Mutations in a nanobody designed against a Flavobacterium nuclear transport factor 2 family protein

The starting design is a nanobody that meets its target, a nuclear transport factor 2 family protein from Flavobacterium, with all three CDR loops. Every structure and outcome here is computed rather than measured, so effects on binding are plausible estimates at best. Numbering runs sequentially along each chain, not by an antibody scheme.

Target sequence: MRKLFLVGLIFTCQMITAQQAEVQKVIEDFFVAFHAKDTIKMKDFCDDKMILKIIEENKNQVFTESFSDLLRSIGTTPEDIKFQENILSYDIKIDGKLASVWAPYEFYVNGKLSHKGVDVFQLFYDEKQWKIISLIYNIR

Starting design: QVQLVESGGGLVRTGGSLRLSCAASGSTFRFNKFKWYRQAPGLQREWIATIYPNGSTDYASSVEGRFTGSRENEETVYLYLNNLEPEDTAVYYCEVELFLGGSDYWGQGTQVTVSS

The predicted pose of the binder on its target:
Amino acid sequence: MRKLFLVGLIFTCQMITAQQAEVQKVIEDFFVAFHAKDTIKMKDFCDDKMILKIIEENKNQVFTESFSDLLRSIGTTPEDIKFQENILSYDIKIDGKLASVWAPYEFYVNGKLSHKGVDVFQLFYDEKQWKIISLIYNIR
Amino acid sequence: QVQLVESGGGLVRTGGSLRLSCAASGSTFRFNKFKWYRQAPGLQREWIATIYPNGSTDYASSVEGRFTGSRENEETVYLYLNNLEPEDTAVYYCEVELFLGGSDYWGQGTQVTVSS
Repeated sequence: MRKLFLVGLIFTCQMITAQQAEVQKVIEDFFVAFHAKDTIKMKDFCDDKMILKIIEENKNQVFTESFSDLLRSIGTTPEDIKFQENILSYDIKIDGKLASVWAPYEFYVNGKLSHKGVDVFQLFYDEKQWKIISLIYNIR
Repeated sequence: QVQLVESGGGLVRTGGSLRLSCAASGSTFRFNKFKWYRQAPGLQREWIATIYPNGSTDYASSVEGRFTGSRENEETVYLYLNNLEPEDTAVYYCEVELFLGGSDYWGQGTQVTVSS
């Protein structure tokens, strides 16, 4: 009885750790594609109808952008503009096919800090991979 | 901070043409996305065009085929208004949005009046 409960806890812990590592890797790979301006690979990590909303601390409104408009903006950015989003930490919560990620960030353009905030991701497990279905972030 | 100045508005007859200009200063991004809006008296502001960093454009259906947006450089865009109709009468505004939905900046607008 005690040994069977201990073995069950170890397997459950290993599954939770593996799921968290998978979720984090999807987000890391999404940002690799973003930094490379590879909009085709960015789409691979995302639901086609991904929610994208932005909150600016100095404005009393929520901005909404379509994922297709975001991809077009990235894909039309000239090569000499280098942007880098640095994720400072990942706080990942998983319940079944749902993942939620709280990820503080700093955003750089050509090596200069532009802004910072928190990326809030929501992901769905579609029986093959985790897909990003929502990104809501603030700008400070 | 970014400052925007629209210019080129005026009075024209139906079927006439105008070129609006939008000049941005103080931008740290030479490839910001620009948008054109218009607002007729008593109506809500209407999106009419987007000019992307590489100069490609999208238009509202109400103006497609008649209006052409172009990008002069990092800080200046144009809107060519052709085959104007009285319902095109409005104040025309340009907006610069920072990449990834950052702060937006608006000009004061330029009046376009189309007479019969």

In CDR3, Leu100 lies against the target's Phe34, Leu70 and Phe107, with a backbone hydrogen bond to Tyr137, while Phe99 rests on target Ser73, Ile74 and Phe83. CDR2 covers the target's helical Arg72 and Thr76, and its Asp58 forms a salt bridge with that arginine. In CDR1, Phe29 and Phe31 touch target Val109 and Ile81, respectively.

The variant F31Y, N54V, D104M ranks about level with the start. The binder's old residues touched target Ile81, Thr76, Lys59 and Phe63, whereas the replacements make no lasting contact and the pose moves. These losses do not explain the unchanged rank. The starting design is kept.

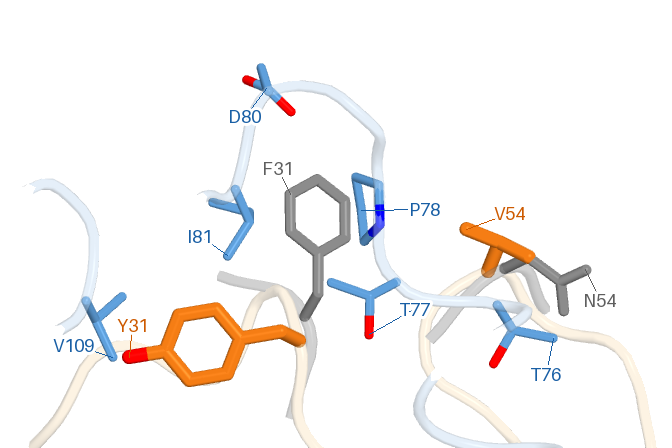
F31Y and N54V near target Thr76, Ile81 and Val109, with old side chains in gray, new ones in orange and target residues in blue. Only one of the repeated predictions is pictured each time, with dashes for its possible hydrogen bonds; the text goes by what most predictions agree on, which may be fewer bonds.

Y52W with N54Y ranks worse. Binder Tyr52 had hydrogen-bonded to target Asp69 and leaned on Arg72, and binder Asn54 had touched Thr76. The variant finds no reliable pose, perhaps because larger rings crowd CDR2 against the helix.

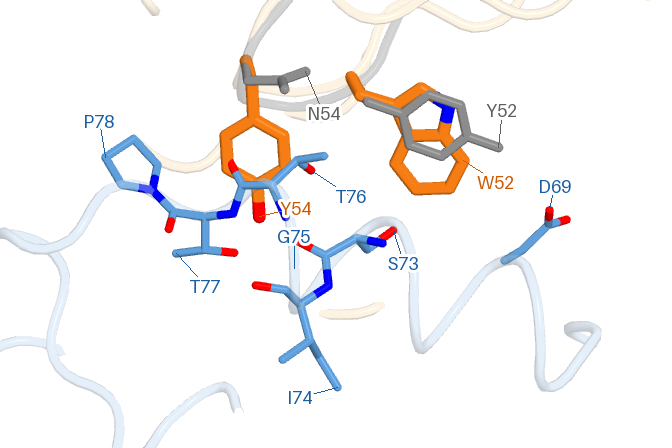
N54Y and Y52W laid onto the earlier pose, near target Asp69, Ser73 and Thr76.

P53G with F99L ranks better and becomes the best design so far. Binder Pro53 had rested on target Thr76, which the glycine only grazes. Binder Leu99 keeps the contact with target Phe83 but gives up Ser73 and Ile74, and Arg30 replaces Phe31 against target Ile81. A more flexible CDR2 or a smaller CDR3 side chain may ease the fit, but the contacts alone do not explain the gain.

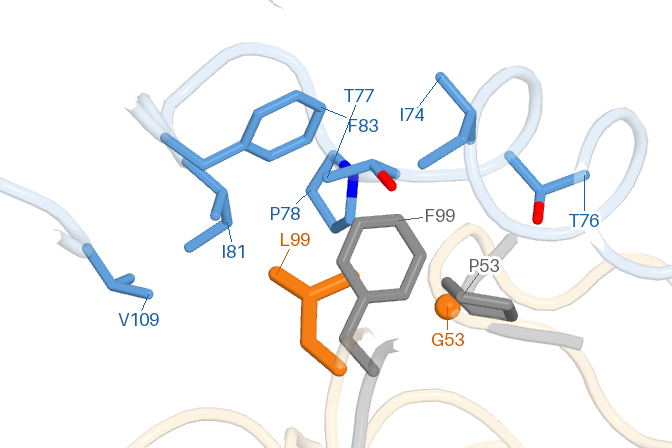
F99L and P53G beside target Ile74, Thr76 and Phe83.

On this new background, Y52K with L100G ranks far worse, and the pose becomes uncertain. Binder Tyr52 had covered target Arg72 and Thr76, and Leu100 had sat among target Phe34, Ile74 and Phe107. Lysine brings a like charge toward the arginine and glycine vacates the hydrophobic pocket, so either could be responsible.

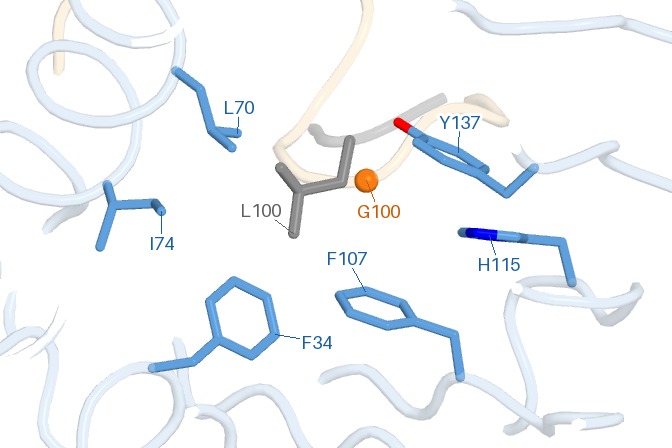
L100G among target Phe34, Ile74 and Phe107.

The combination L99A, L100I, G101N also ranks far worse, with no dependable placement. Alanine shortens the side chain that reached target Phe83, isoleucine branches close to the backbone at the pocket, and asparagine replaces a glycine that skimmed target Glu56 and Ile139. Together they probably spoil the fit of the CDR3 tip.

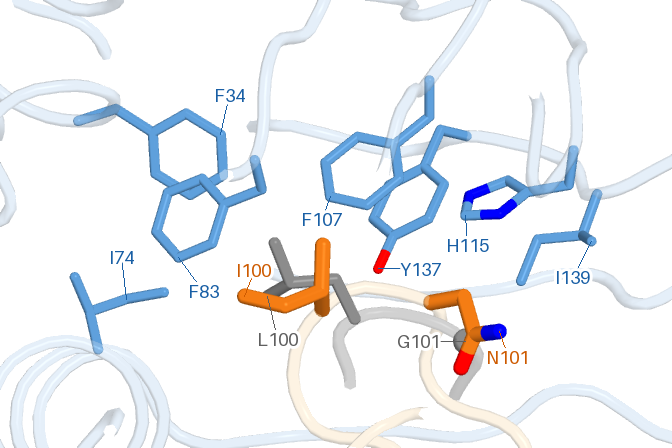
L100I and G101N near target Phe34, Phe107 and Ile139.

G53H with Y105D ranks worse. Binder Gly53 had only brushed target Thr76 and Pro78, as Tyr105 had Glu56 and Lys59. Such faint contacts hardly account for the loss of a trustworthy pose, although a new aspartate near the target's glutamate could be unfavorable.

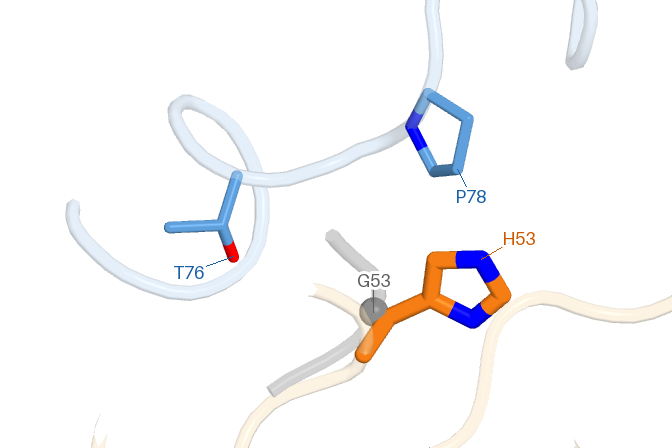
G53H next to target Thr76 and Pro78.

A worse rank follows R30G, L100S, G102L as well, and the pose is unresolved. Glycine removes the side chain that lay on target Ile81, serine puts a small polar group at the hydrophobic pocket, and leucine adds bulk where binder Gly102 passed close to target Ile54, Glu56 and Phe63.

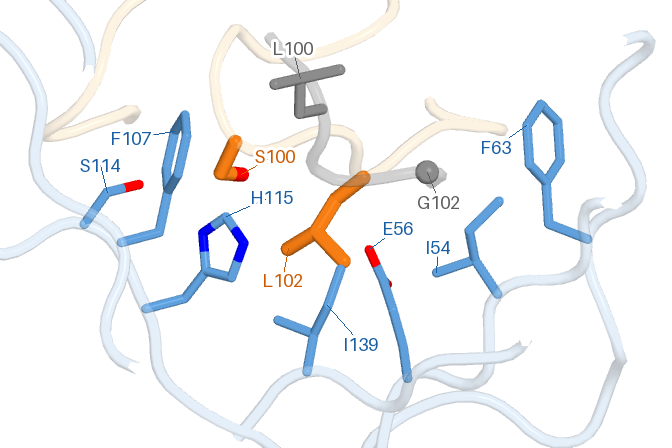
L100S and G102L laid onto the earlier pose, near target Ile54, Glu56, Phe63 and Phe107.

T28D with L100F leaves the rank essentially unchanged. Binder position 28 makes no steady contact before or after. Phe100 retains the leucine's contacts and extends to target Leu70 and Phe83, so the pocket appears to have room for an aromatic ring. The wider contact brings no clear gain here, and neither mutation is kept.

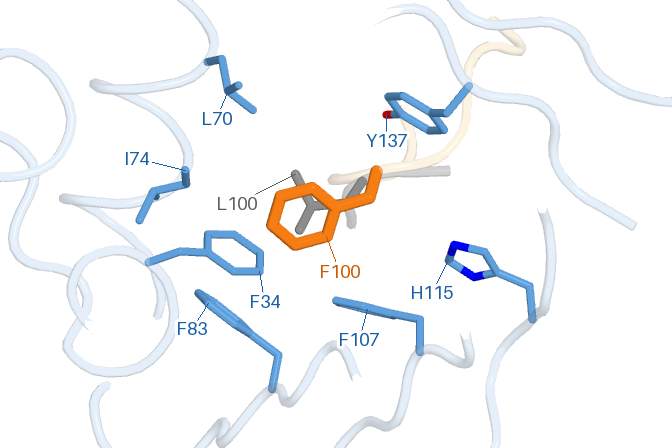
L100F surrounded by target Phe34, Leu70, Ile74, Phe83 and Phe107.

Y52F with D58F ranks worse and cannot be placed with confidence. Binder residue 52 loses its hydroxyl, and residue 58 loses the carboxylate that paired with target Arg72. Removing the salt bridge is a likely cause, though it is not tested alone.

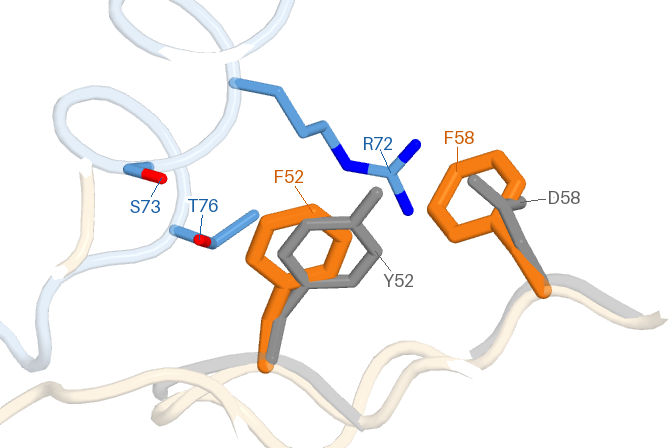
Y52F and D58F laid onto the earlier pose, beside target Arg72, Ser73 and Thr76.

The pair L100A, G102L ranks far worse, again without a settled pose. Alanine is probably too short to reach target Phe34 and Phe107 as the leucine did, while binder Leu102 may crowd the strands bearing target Ile54 and Glu56.

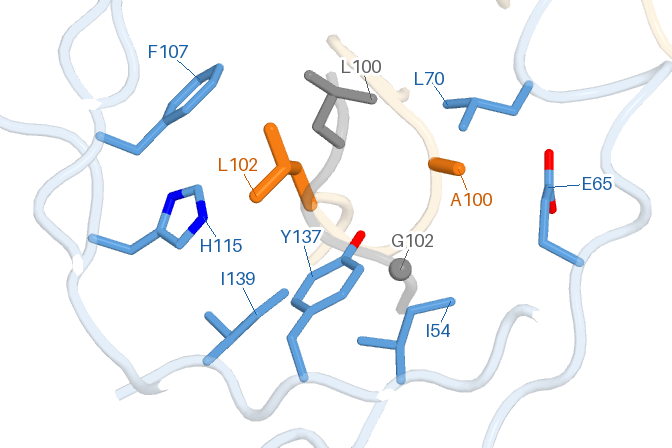
L100A and G102L near target Ile54, Phe107 and Ile139.

R30N, G53Q, S103H ranks on a par with the best design so far and is not carried forward. Binder Asn30 keeps target Ile81 and adds Val109, and Gln53 settles on target Thr77 and Pro78. Binder His103 trades the serine's hydrogen bond to target Glu56 for backbone bonds to Glu56 and Lys59, and lies against Ile54 and Phe63. Meanwhile the backbone bond of binder Leu100 switches from target Tyr137 to His115. The gains and losses may cancel.

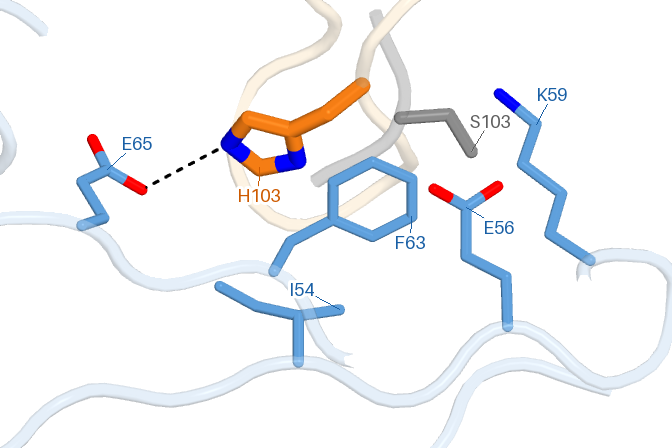
S103H beside target Ile54, Glu56, Lys59 and Phe63.

With R30D and D58P, the design ranks worse and its placement is doubtful. A short, charged aspartate replaces the arginine that rested on target Ile81, and proline cannot form the salt bridge to target Arg72. Proline may also distort the binder's backbone.

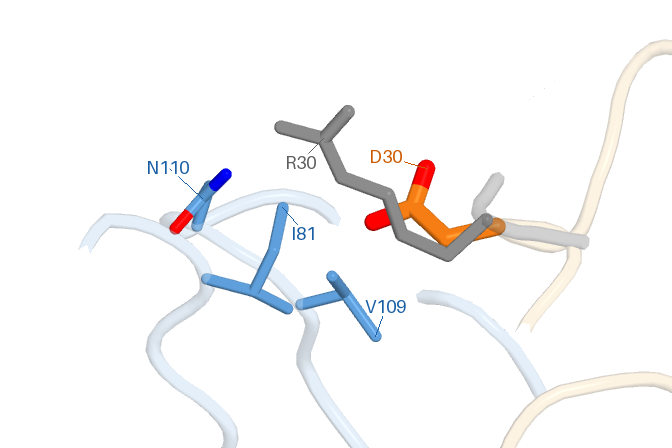
R30D near target Ile81, Val109 and Asn110.

G53D, N54Y, G102L ranks far worse and yields no convincing pose. Binder Asn54 had lain on target Thr76, with a hydrogen bond between their backbones, and both glycines had only lightly touched the target. Larger residues could disturb either loop. Every variant with G102L has ranked worse, but always with other mutations present.

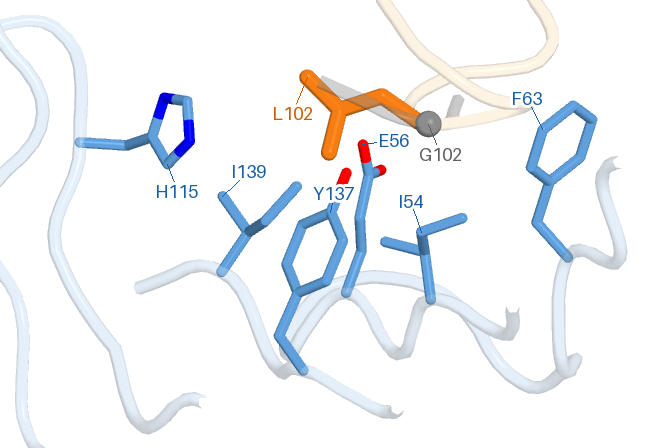
G102L laid onto the earlier pose, near target Ile54, Glu56 and Phe63.

N32D, L100F, G101F ranks far better and becomes the best design so far. Binder residue 32 loses its hydrogen bond to target Ser73, while Phe100 again reaches Leu70 and Phe83. Binder Phe101 lies across target Glu56, His115 and Ile139, a patch the glycine scarcely reached, and binder Phe31 now rests on target Thr77, Ile81 and Phe83. Since L100F gave no gain alongside T28D, the added ring at 101 is a plausible contributor, but it cannot be separated from N32D or from cooperation with Phe100.

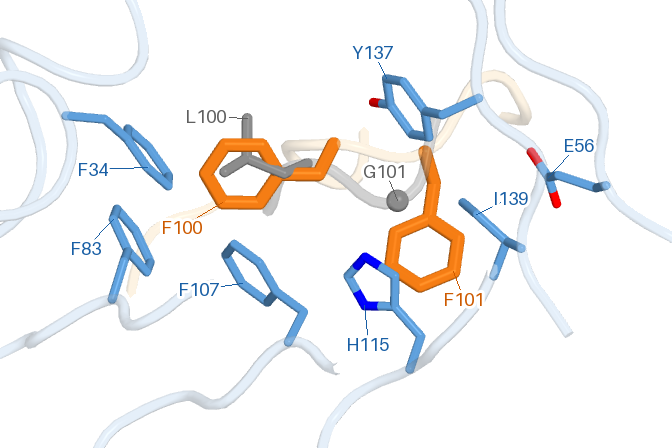
L100F and G101F among target Phe34, Glu56, Phe107, His115 and Ile139.

Against that design, R30L, G102N, S103Y ranks far worse. Binder Leu30 keeps target Ile81 and adds Val109, and Asn102 keeps the backbone bond to target Glu56 while touching Phe63. Binder Tyr103 bonds to target Asn58 and rests on Glu56 and Lys59, but lacks the serine's hydrogen bonds to Glu56. Binder Phe31 also leaves target Thr77, Ile81 and Phe83. These losses apparently outweigh the new contacts.

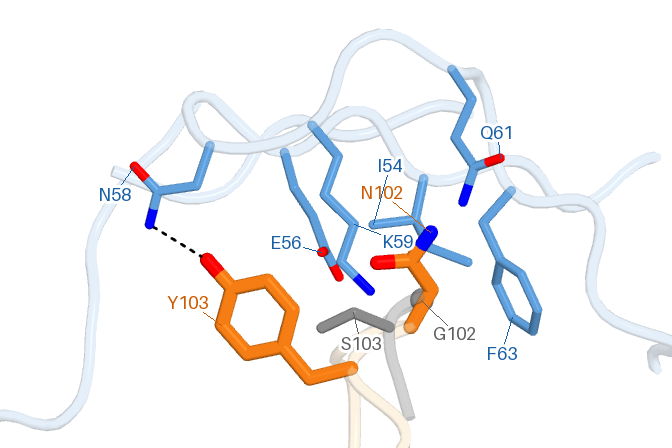
S103Y and G102N near target Glu56, Asn58, Lys59 and Phe63.

Y52L with F100Y likewise ranks far worse, leaving the pose in doubt. Leucine removes the ring that covered target Arg72 and Thr76, and tyrosine introduces a hydroxyl among target Phe34, Leu70 and Phe107, where it may find no partner.

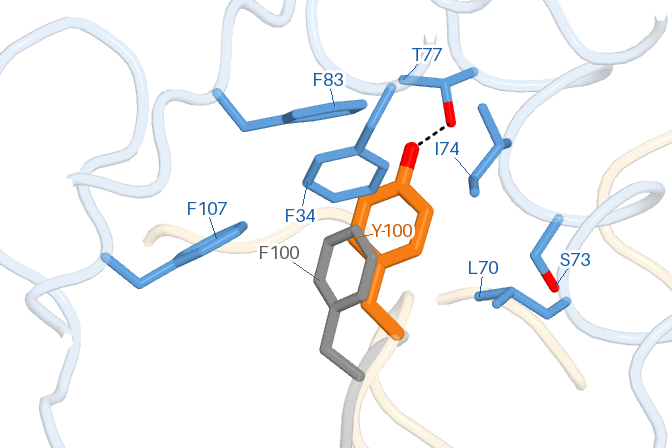
F100Y among target Phe34, Leu70, Phe83 and Phe107.

The best design overall carries N32D, P53G, F99L, L100F and G101F. It ranks far better than the start, and its interface is predicted with confidence.

Final design: QVQLVESGGGLVRTGGSLRLSCAASGSTFRFDKFKWYRQAPGLQREWIATIYGNGSTDYASSVEGRFTGSRENEETVYLYLNNLEPEDTAVYYCEVELLFFGSDYWGQGTQVTVSS

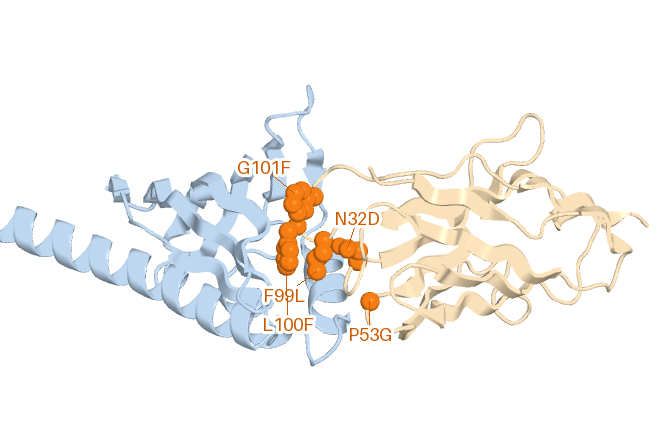
The final complex, with the target in pale blue, the binder in pale orange and side chains that differ from the start as orange spheres.

For this target, the predictions favor a hydrophobic CDR3 tip: phenylalanine or leucine at binder position 100 in the pocket of target Phe34, Leu70, Ile74, Phe83 and Phe107, flanked by Leu99 on Phe83 and Phe101 over His115 and Ile139. They favor small residues next, with binder Gly102 and Ser103 hydrogen-bonding to target Glu56. Binder Phe31 covers the hydrophobic patch around target Ile81, while Tyr52, Asn54 and the acidic Asp58 hold target Arg72 and Thr76. The changes to avoid, all inferred from combined mutations, are small, polar or beta-branched residues at 100, bulk at 102, replacement of Tyr52 and loss of the charge at 58.